Engineer: The target is a DUF302 domain-containing protein from Thermococcus: MIEARLVFNGSFDEAEAKVKEALPQAGFAVVWEQDFTAVVKNKLGIDMPKYKTLGLCNAKIFYELWKRNEEIGMVAPCHLLLYEDRGKVHAKMAVPDEFWDEEVLAEPFNRVVELLKQIGFN

The starting binder is a nanobody: EVQLVESGGGVVQPGGSLRLSCVASRIPVSELVMAWYRQTPGNQRDWLATIFNNGKTKYADSVKGRFTVSRDNAKNTVYLQMNSLRPEDTALYYCRDYNYAYWGQGTLVTVSS

This is the structural model for those sequences.
């Protein structure tokens, strides 16, 4: 499992806004998102800390990966997890070993990690 | 901050062997997915080998059967064993991690007759 785990010292809303503004610079669109905090509140009436998943997609990268492995849709779009814990915001990404492609995915994955560092994640 | 430091480069005759080391700081190598790359002047860095955190390995076709990547968790070190070296293996060799995008500074390998 290729994992990146980074922490932002600030509000969730600030972190999310910075991430969404910066991702196009790394070549990624946010093609979907799921706000689990809102889902749990609406469905169960339970208040949980902020917890959101973003789907990251670059069509050229997807097409290159698909040509190499037709099952790539099991892990694409890549999930960026943002969640709040004890006044800090966590950003996490993971790619299973079976879908890791050194030629196509390594540079874009690391570009997202570098961008997260540049906007204040550690 | 994470630092990766390569060592073990040098001058070797064709057909010879070298073992490169990559020592990581502040993060256990058992938690990282690590790789070896090499670069010749005027070219991009070429991927050679990957070692996953579960110990599985992958190799580029150009080095398969000649190079072996391995890990020693107690020494927090990743190795590249290079056998049957050829003049075209002359390059600056880098280790990197895929998780956090750190690179070492490189170690020079020269294979000359």
């Amino acid at each position: 499992m290729i994992e990146a785990r980074l922490v932002f010292n600030g509000s969730f809303d600030e972190a999310e806004a910075k991430v969404k503004e910066a991702l196009p610079q790394a070549g990624f669109a946010v093609v979907w998102e799921q706000d689990f905090t809102a889902v749990v509140k609406n469905k169960l009436g339970i208040d949980m800390p902020k917890y959101k998943t973003l789907g990251l997609c670059n069509a050229k990268i997807f097409y290159e990966l698909w040509k190499r492995n037709e099952e790539i849709g099991m892990v694409a779009p890549c999930h960026l997890l943002l969640y709040e814990d004890r006044g800090k915001v966590h950003a996490k990404m993971a790619v299973p070993d079976e879908f890791w492609d050194e030629e196509v995915l390594a540079e874009p994955f690391n570009r997202v990690v570098e961008l997260l560092k540049q906007i204040g994640f550690n | 901050e994470v630092q990766l430091v390569e060592s073990g480069g040098g001058v070797v005759q064709p057909g010879g062997s070298l073992r490169l080391s990559c020592v990581a700081s502040r993060i256990p190598v058992s938690e990282l997915v690590m790789a070896w790359y090499r670069q010749t002047p005027g070219n991009q860095r070429d991927w050679l080998a990957t070692i996953f955190n579960n110990g599985k390995t992958k190799y580029a076709d150009s080095v398969k059967g000649r190079f072996t990547v391995s890990r020693d968790n107690a020494k927090n070190t990743v190795y590249l064993q290079m056998n049957s070296l050829r003049p075209e293996d002359t390059a600056l060799y880098y280790c990197r991690d895929y998780n956090y995008a750190y690179w070492g500074q490189g170690t020079l390998v020269t294979v000359s007759s």

Where does it sit?

Analyst: It covers the target's first strand, Ile2 to Leu6, a patch around target Asp97, Trp100 and Glu102, and a helical stretch from target Ala106 to Lys117. CDR2 and CDR3 make most of the contacts. The structures and binding effects here are predictions, not experimental findings.

Numbering runs sequentially along each chain, without an antibody scheme, and residues are the binder's unless I call them the target's. Each trial edits the baseline, the best design so far.

Engineer: In the model, does Tyr100Thr tighten or loosen the complex?

Analyst: It loosens the modelled complex greatly. Tyr100, in CDR3, lies against target Ala4, Arg5 and Leu6 and hydrogen-bonds to that arginine's backbone, while its own backbone bonds to target Lys117. With threonine, no reliable pose emerges, perhaps because it is too short to cover that surface.

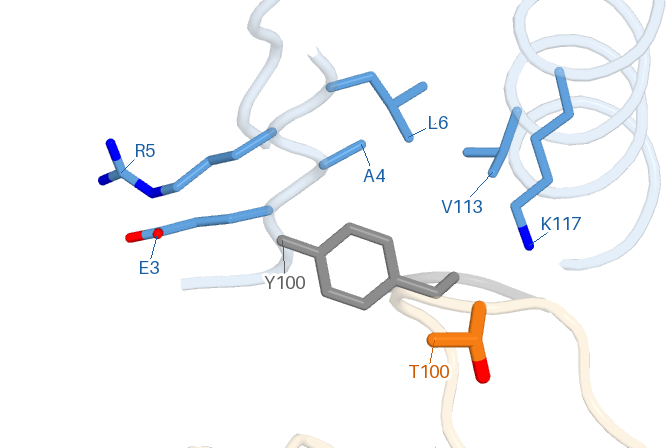
Tyr100Thr near target Ala4, Arg5 and Leu6, with the old side chain gray, the new one orange and target residues blue. Here and below, any dashes link polar atoms that lie close in one sampled model; the text counts only contacts that most of the models share.

Engineer: Should I expect Lys58Arg to boost binding?

Analyst: Yes, a boost is predicted, and this becomes the baseline. Lys58, in CDR2, forms a salt bridge with target Glu102. Arginine keeps the bridge and adds a hydrogen bond to the backbone of target Trp100. Its broad, charged tip probably serves both partners at once.

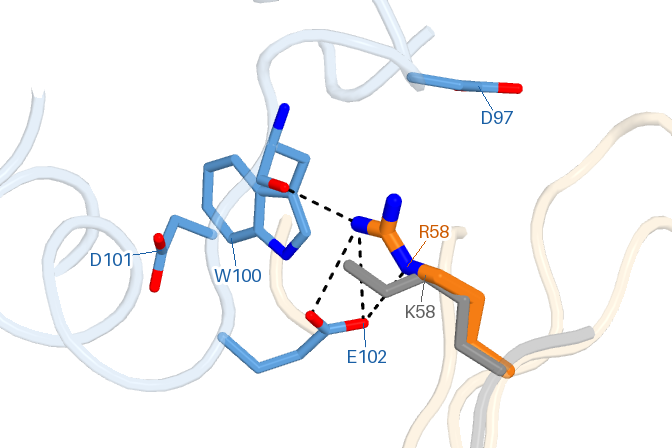
Lys58Arg near target Trp100 and Glu102.

Engineer: Is Arg58Ser with Asn99Lys bad news for binding?

Analyst: Yes, the prediction is much worse. Serine cannot keep the salt bridge to target Glu102, and lysine replaces a CDR3 asparagine that hydrogen-bonds to the backbone of target Glu3. The binder has no dependable placement, and this trial cannot separate the edits.

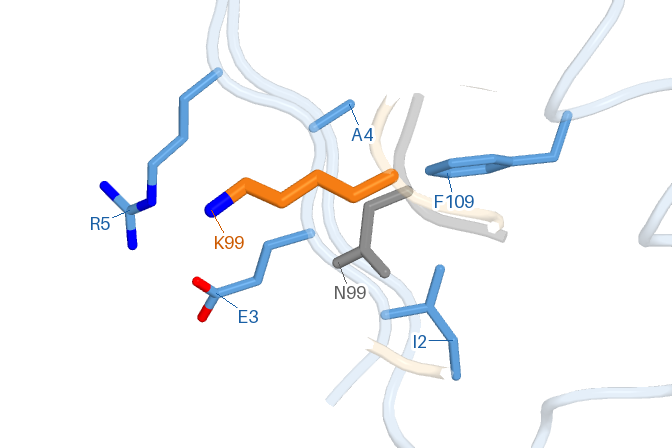
Asn99Lys overlaid on the baseline pose, near target Glu3.

Engineer: How would you categorise Thr50Tyr with Asn54Phe?

Analyst: Strongly affinity-reducing, as computed. In CDR2, Thr50 hydrogen-bonds to target Glu102 and Asn54 to target Asp97. The variant has no convincing pose; bulky rings may fit poorly where small polar groups meet these acids.

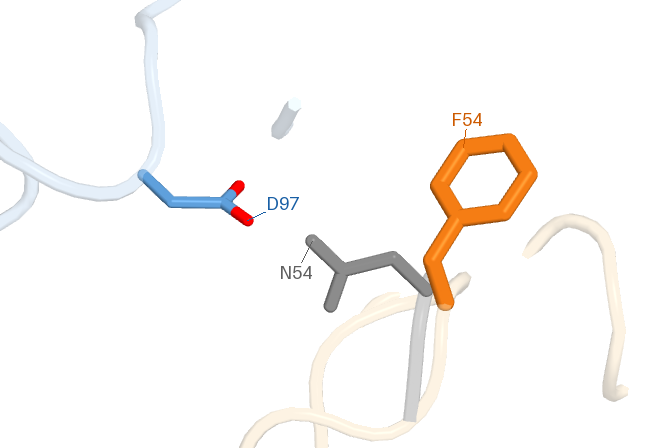
Asn54Phe overlaid on the baseline pose, near target Asp97.

Engineer: Do Tyr98Lys and Tyr102Asp together tighten or loosen the complex?

Analyst: They loosen it sharply in the model. Tyr98 rests against target Trp100, Glu102 and Ala106, and in this baseline Tyr102 touches and hydrogen-bonds to target Lys117. Trading both CDR3 rings for charges probably sacrifices packing, though the new pose is too uncertain to tell.

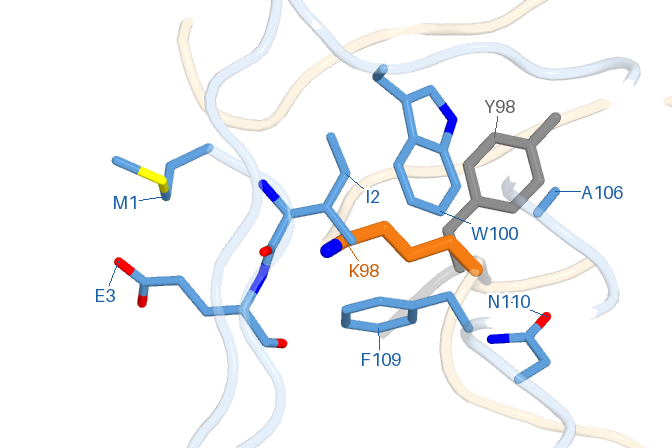
Tyr98Lys overlaid on the baseline pose, near target Trp100 and Ala106.

Engineer: Should I expect a boost from Tyr98Leu?

Analyst: No, expect a steep decline. Leucine still touches target Trp100 and bonds through its backbone to target Asn110, but loses target Glu102 and Ala106. Elsewhere, Tyr102 loses its hydrogen bond to target Lys117, while Arg58 gains one to the backbone of target Asp97. Hydrophobicity alone seems unable to replace the ring's reach.

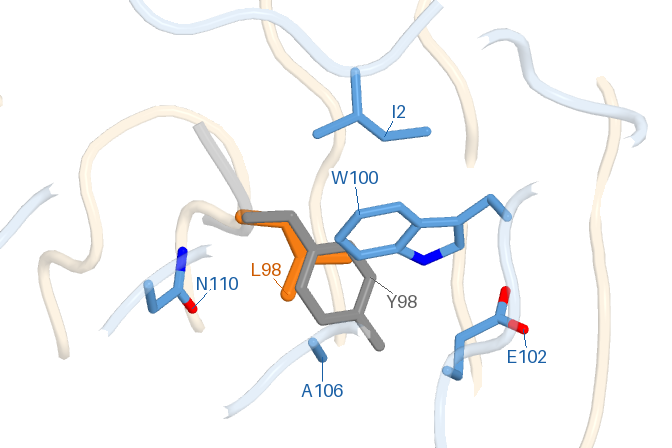
Tyr98Leu near target Trp100, Glu102 and Ala106.

Engineer: Is Phe52Gly with Tyr98Gly bad news?

Analyst: Yes, very bad news for predicted binding. Phe52, in CDR2, nestles against target Ile2, Asp97 and Trp100, and Tyr98 meets the same tryptophan. Glycines presumably leave that patch uncovered, and no trustworthy pose remains.

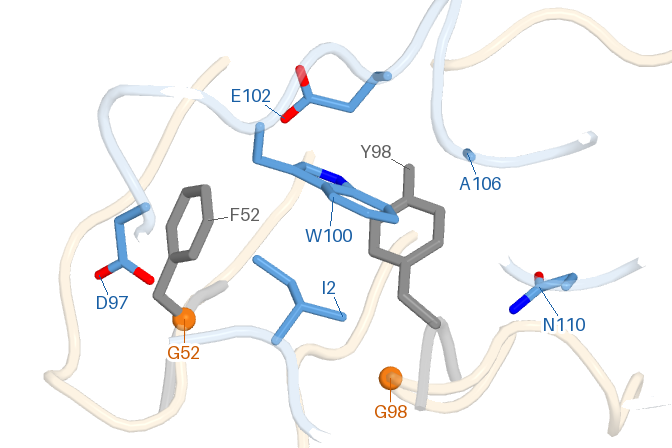
Phe52Gly and Tyr98Gly overlaid on the baseline pose, near target Ile2 and Trp100.

Engineer: Categorise Val33Tyr with Arg96Lys.

Analyst: Strongly affinity-reducing in the prediction, with the pose unresolved. Val33, in CDR1, touches target Ile2, and Arg96, in CDR3, hydrogen-bonds to target Asn110. Tyrosine may crowd the first contact, or lysine may miss the second despite keeping the charge.

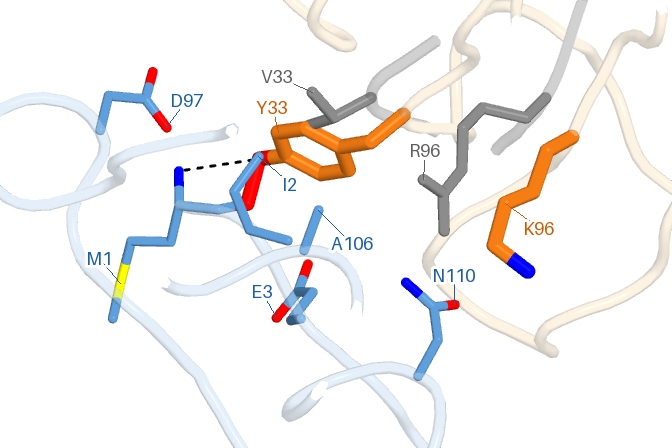
Val33Tyr and Arg96Lys near target Ile2 and Asn110.

Engineer: Does Phe52Tyr with Tyr100Trp tighten or loosen the complex?

Analyst: The modelled complex is far looser. Position 52 gains a hydroxyl where it meets target Ile2, Asp97 and Trp100, while position 100 gets a larger ring beside the target's strand. Both stay aromatic, yet there is no reliable pose, so contacts cannot explain the loss.

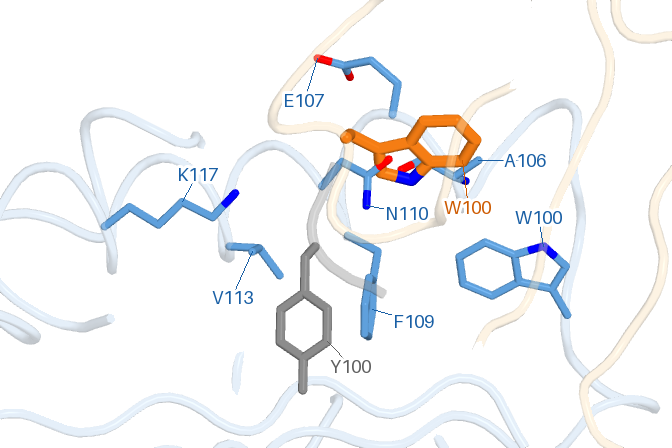
Tyr100Trp overlaid on the baseline pose, near target Val113 and Lys117.

Engineer: Should Asp97Glu with Asn99Asp boost binding?

Analyst: No, expect a large decline. The binder's Asp97, in CDR3, only grazes target Asn110, while Asn99 bonds to the backbone of target Glu3. Aspartate lacks the amide's hydrogen-bond donor and might repel that glutamate, but the placement is uncertain and either edit could be responsible.

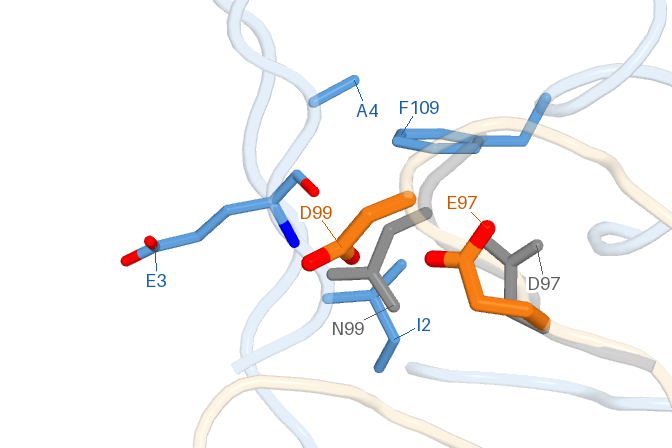
Asp97Glu and Asn99Asp overlaid on the baseline pose, near target Glu3.

Engineer: Is Arg58Ser alone bad news?

Analyst: Yes, predicted binding falls heavily, leaving no credible pose. Serine probably lacks the length and charge to engage target Glu102 and the backbone of target Trp100. This edit is therefore damaging even without Asn99Lys.

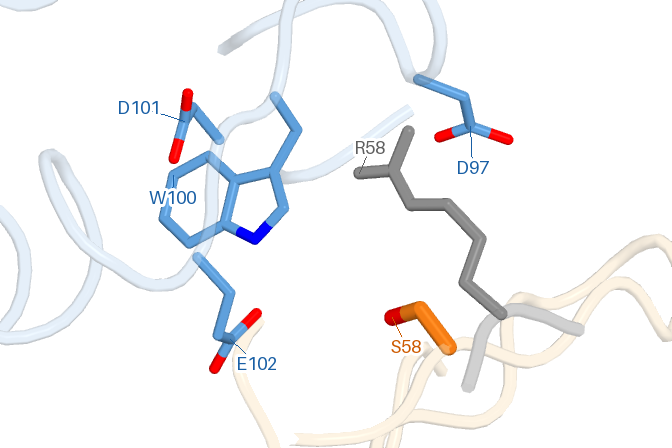
Arg58Ser near target Trp100 and Glu102.

Engineer: Which category fits Asp97Asn with Tyr100Val?

Analyst: Affinity-reducing, by a wide computed margin. One edit removes a charge that scarcely meets the target; the other removes the ring lying along its strand. No firm pose results. Valine may be too short, like threonine, but its effect is not isolated.

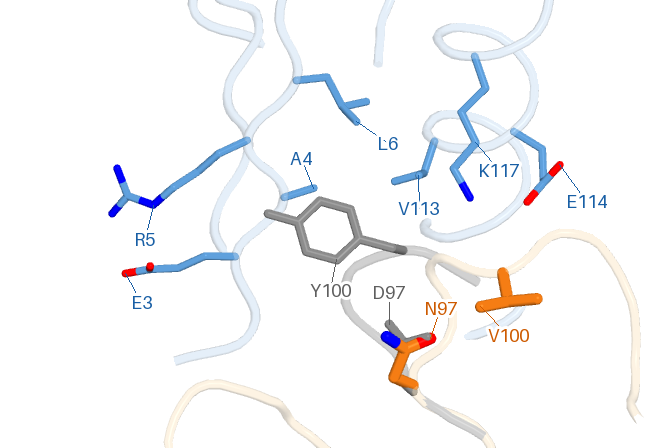
Asp97Asn and Tyr100Val overlaid on the baseline pose, near target Ala4, Arg5 and Leu6.

Engineer: Do Lys56Arg and Arg58Trp tighten or loosen the complex?

Analyst: They loosen it greatly in the model, leaving its arrangement in doubt. Lys56, in CDR2, only brushes target Asp97. Tryptophan at 58 cannot form the salt bridge to target Glu102, and an arginine at 56 apparently does not compensate.

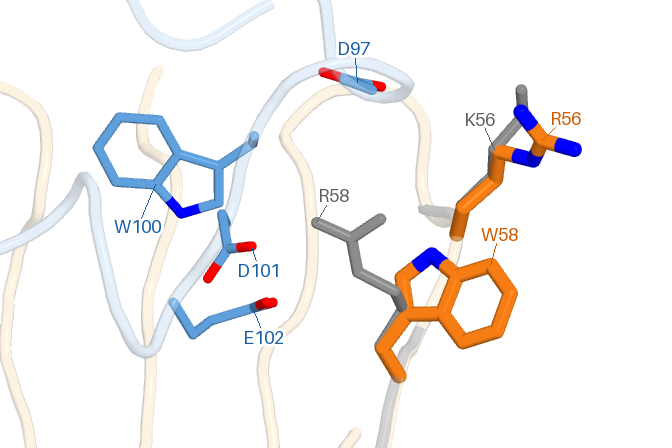
Lys56Arg and Arg58Trp overlaid on the baseline pose, near target Asp97 and Glu102.

Engineer: Should I expect Arg58Phe with Tyr100Glu to help?

Analyst: No, expect a severe drop. The pair removes both the charge facing target Glu102 and the ring against target Ala4 to Leu6. Either loss might suffice, and the model cannot place the variant reliably.

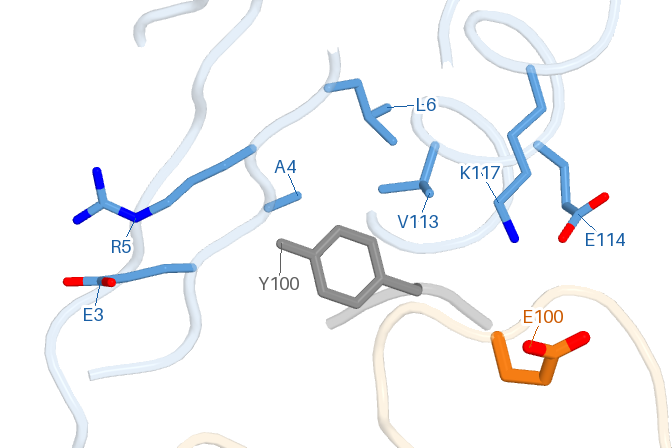
Tyr100Glu overlaid on the baseline pose, near target Arg5 and Lys117.

Engineer: Is Phe52Gly by itself bad news?

Analyst: Yes, predicted binding is far weaker. Glycine keeps no stable contact with target Ile2, Asp97 or Trp100. Hydrogen bonds also disappear from Asn53 to the backbone of target Met1, from Arg58 to that of target Trp100, and from Tyr102 to target Lys117. The ring seems to steady the wider interface.

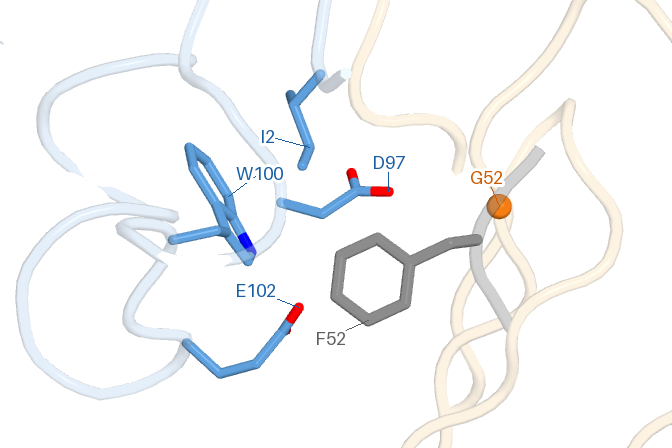
Phe52Gly near target Ile2, Asp97 and Trp100.

Engineer: Categorise Tyr100Trp with Tyr102Leu.

Analyst: Affinity-enhancing, as predicted, so both join Lys58Arg in the baseline. Tryptophan gives up tyrosine's strand contacts, keeps its backbone bond to target Lys117 and reaches target Asn122. Leu102 only skims target Lys117, losing the hydrogen bond, and Asn99 stops packing against target Glu3. In return, Ala101 meets target Val113 and Arg58 bonds to the backbone of target Asp97.

The binder may settle better against the helix, but neither edit can take sole credit. Since tryptophan is tolerated here, its earlier setback may reflect Phe52Tyr or a need for Leu102.

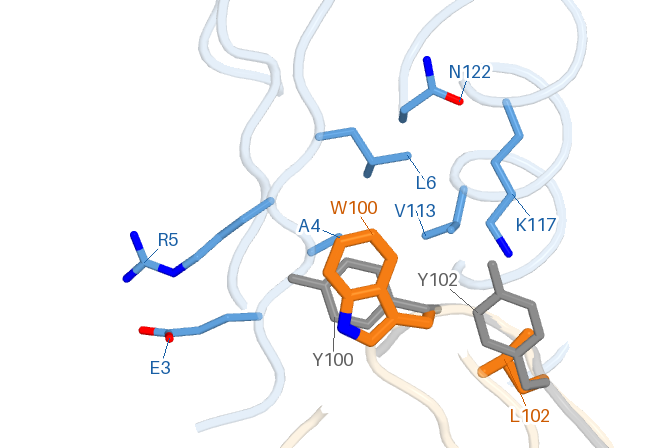
Tyr100Trp and Tyr102Leu near target Val113, Lys117 and Asn122.

Engineer: Does Thr50Ser with Tyr98Pro tighten or loosen the complex?

Analyst: It loosens the computed complex drastically, with no clear pose. Serine retains a hydroxyl that could meet target Glu102. Proline removes the aromatic packing and might distort the backbone that bonds to target Asn110, making it the likelier, though unproven, cause.

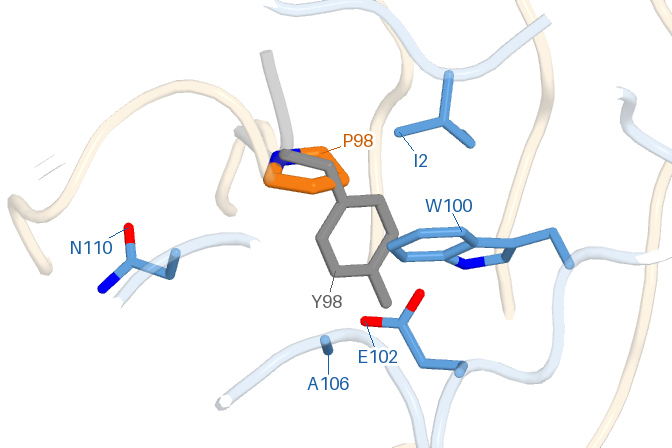
Tyr98Pro near target Trp100, Ala106 and Asn110.

Engineer: Should I expect Thr50Tyr alone to boost binding?

Analyst: No, expect a major decline. Threonine hydrogen-bonds to target Glu102, which Trp47, Arg58 and Tyr98 also contact. Tyrosine yields no dependable pose, probably because its ring overfills that crowded spot.

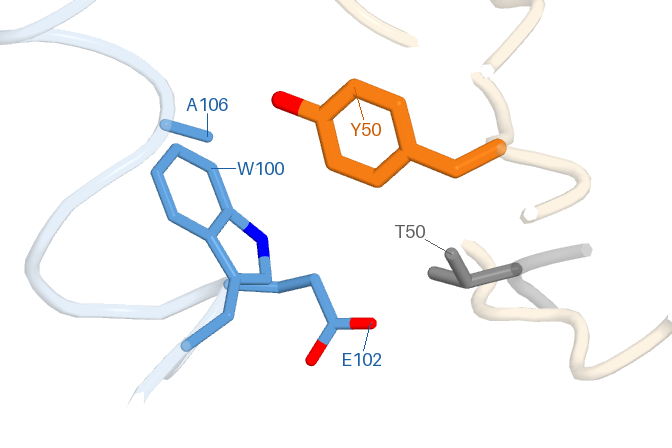
Thr50Tyr near target Trp100, Glu102 and Ala106.

Engineer: Which design is best overall?

Analyst: The one carrying Lys58Arg, Tyr100Trp and Tyr102Leu. It is predicted to bind far better than the start, with a confidently modelled interface: EVQLVESGGGVVQPGGSLRLSCVASRIPVSELVMAWYRQTPGNQRDWLATIFNNGKTRYADSVKGRFTVSRDNAKNTVYLQMNSLRPEDTALYYCRDYNWALWGQGTLVTVSS

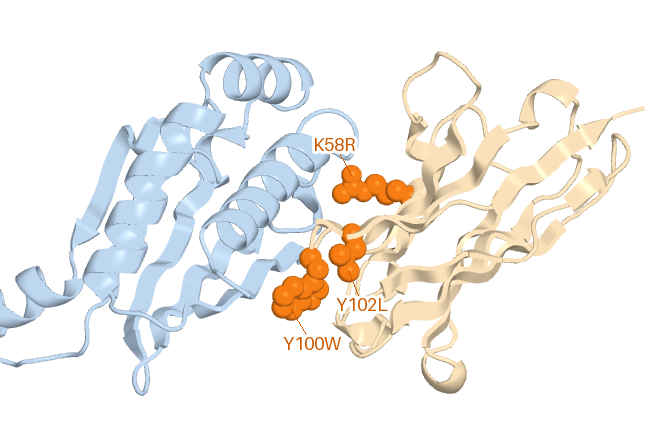
The final complex, with the target pale blue, the binder pale orange and side chains that differ from the start as orange spheres.

Engineer: What does this target want from a binder?

Analyst: The predictions favor aromatic packing from Phe52 and Tyr98 around target Trp100, with a compact hydrogen-bonding Thr50 and a long, positive Arg58 at target Glu102. Position 100 appears to need a large ring, best as tryptophan paired with Leu102. Val33, Asn54, Arg96 and Asn99 make supporting contacts, though they change only in paired edits, so their individual importance is uncertain.

The predictions argue against stripping the rings from 52, 98 or 100, putting a bulky ring at 50, or giving up the positive charge at 58.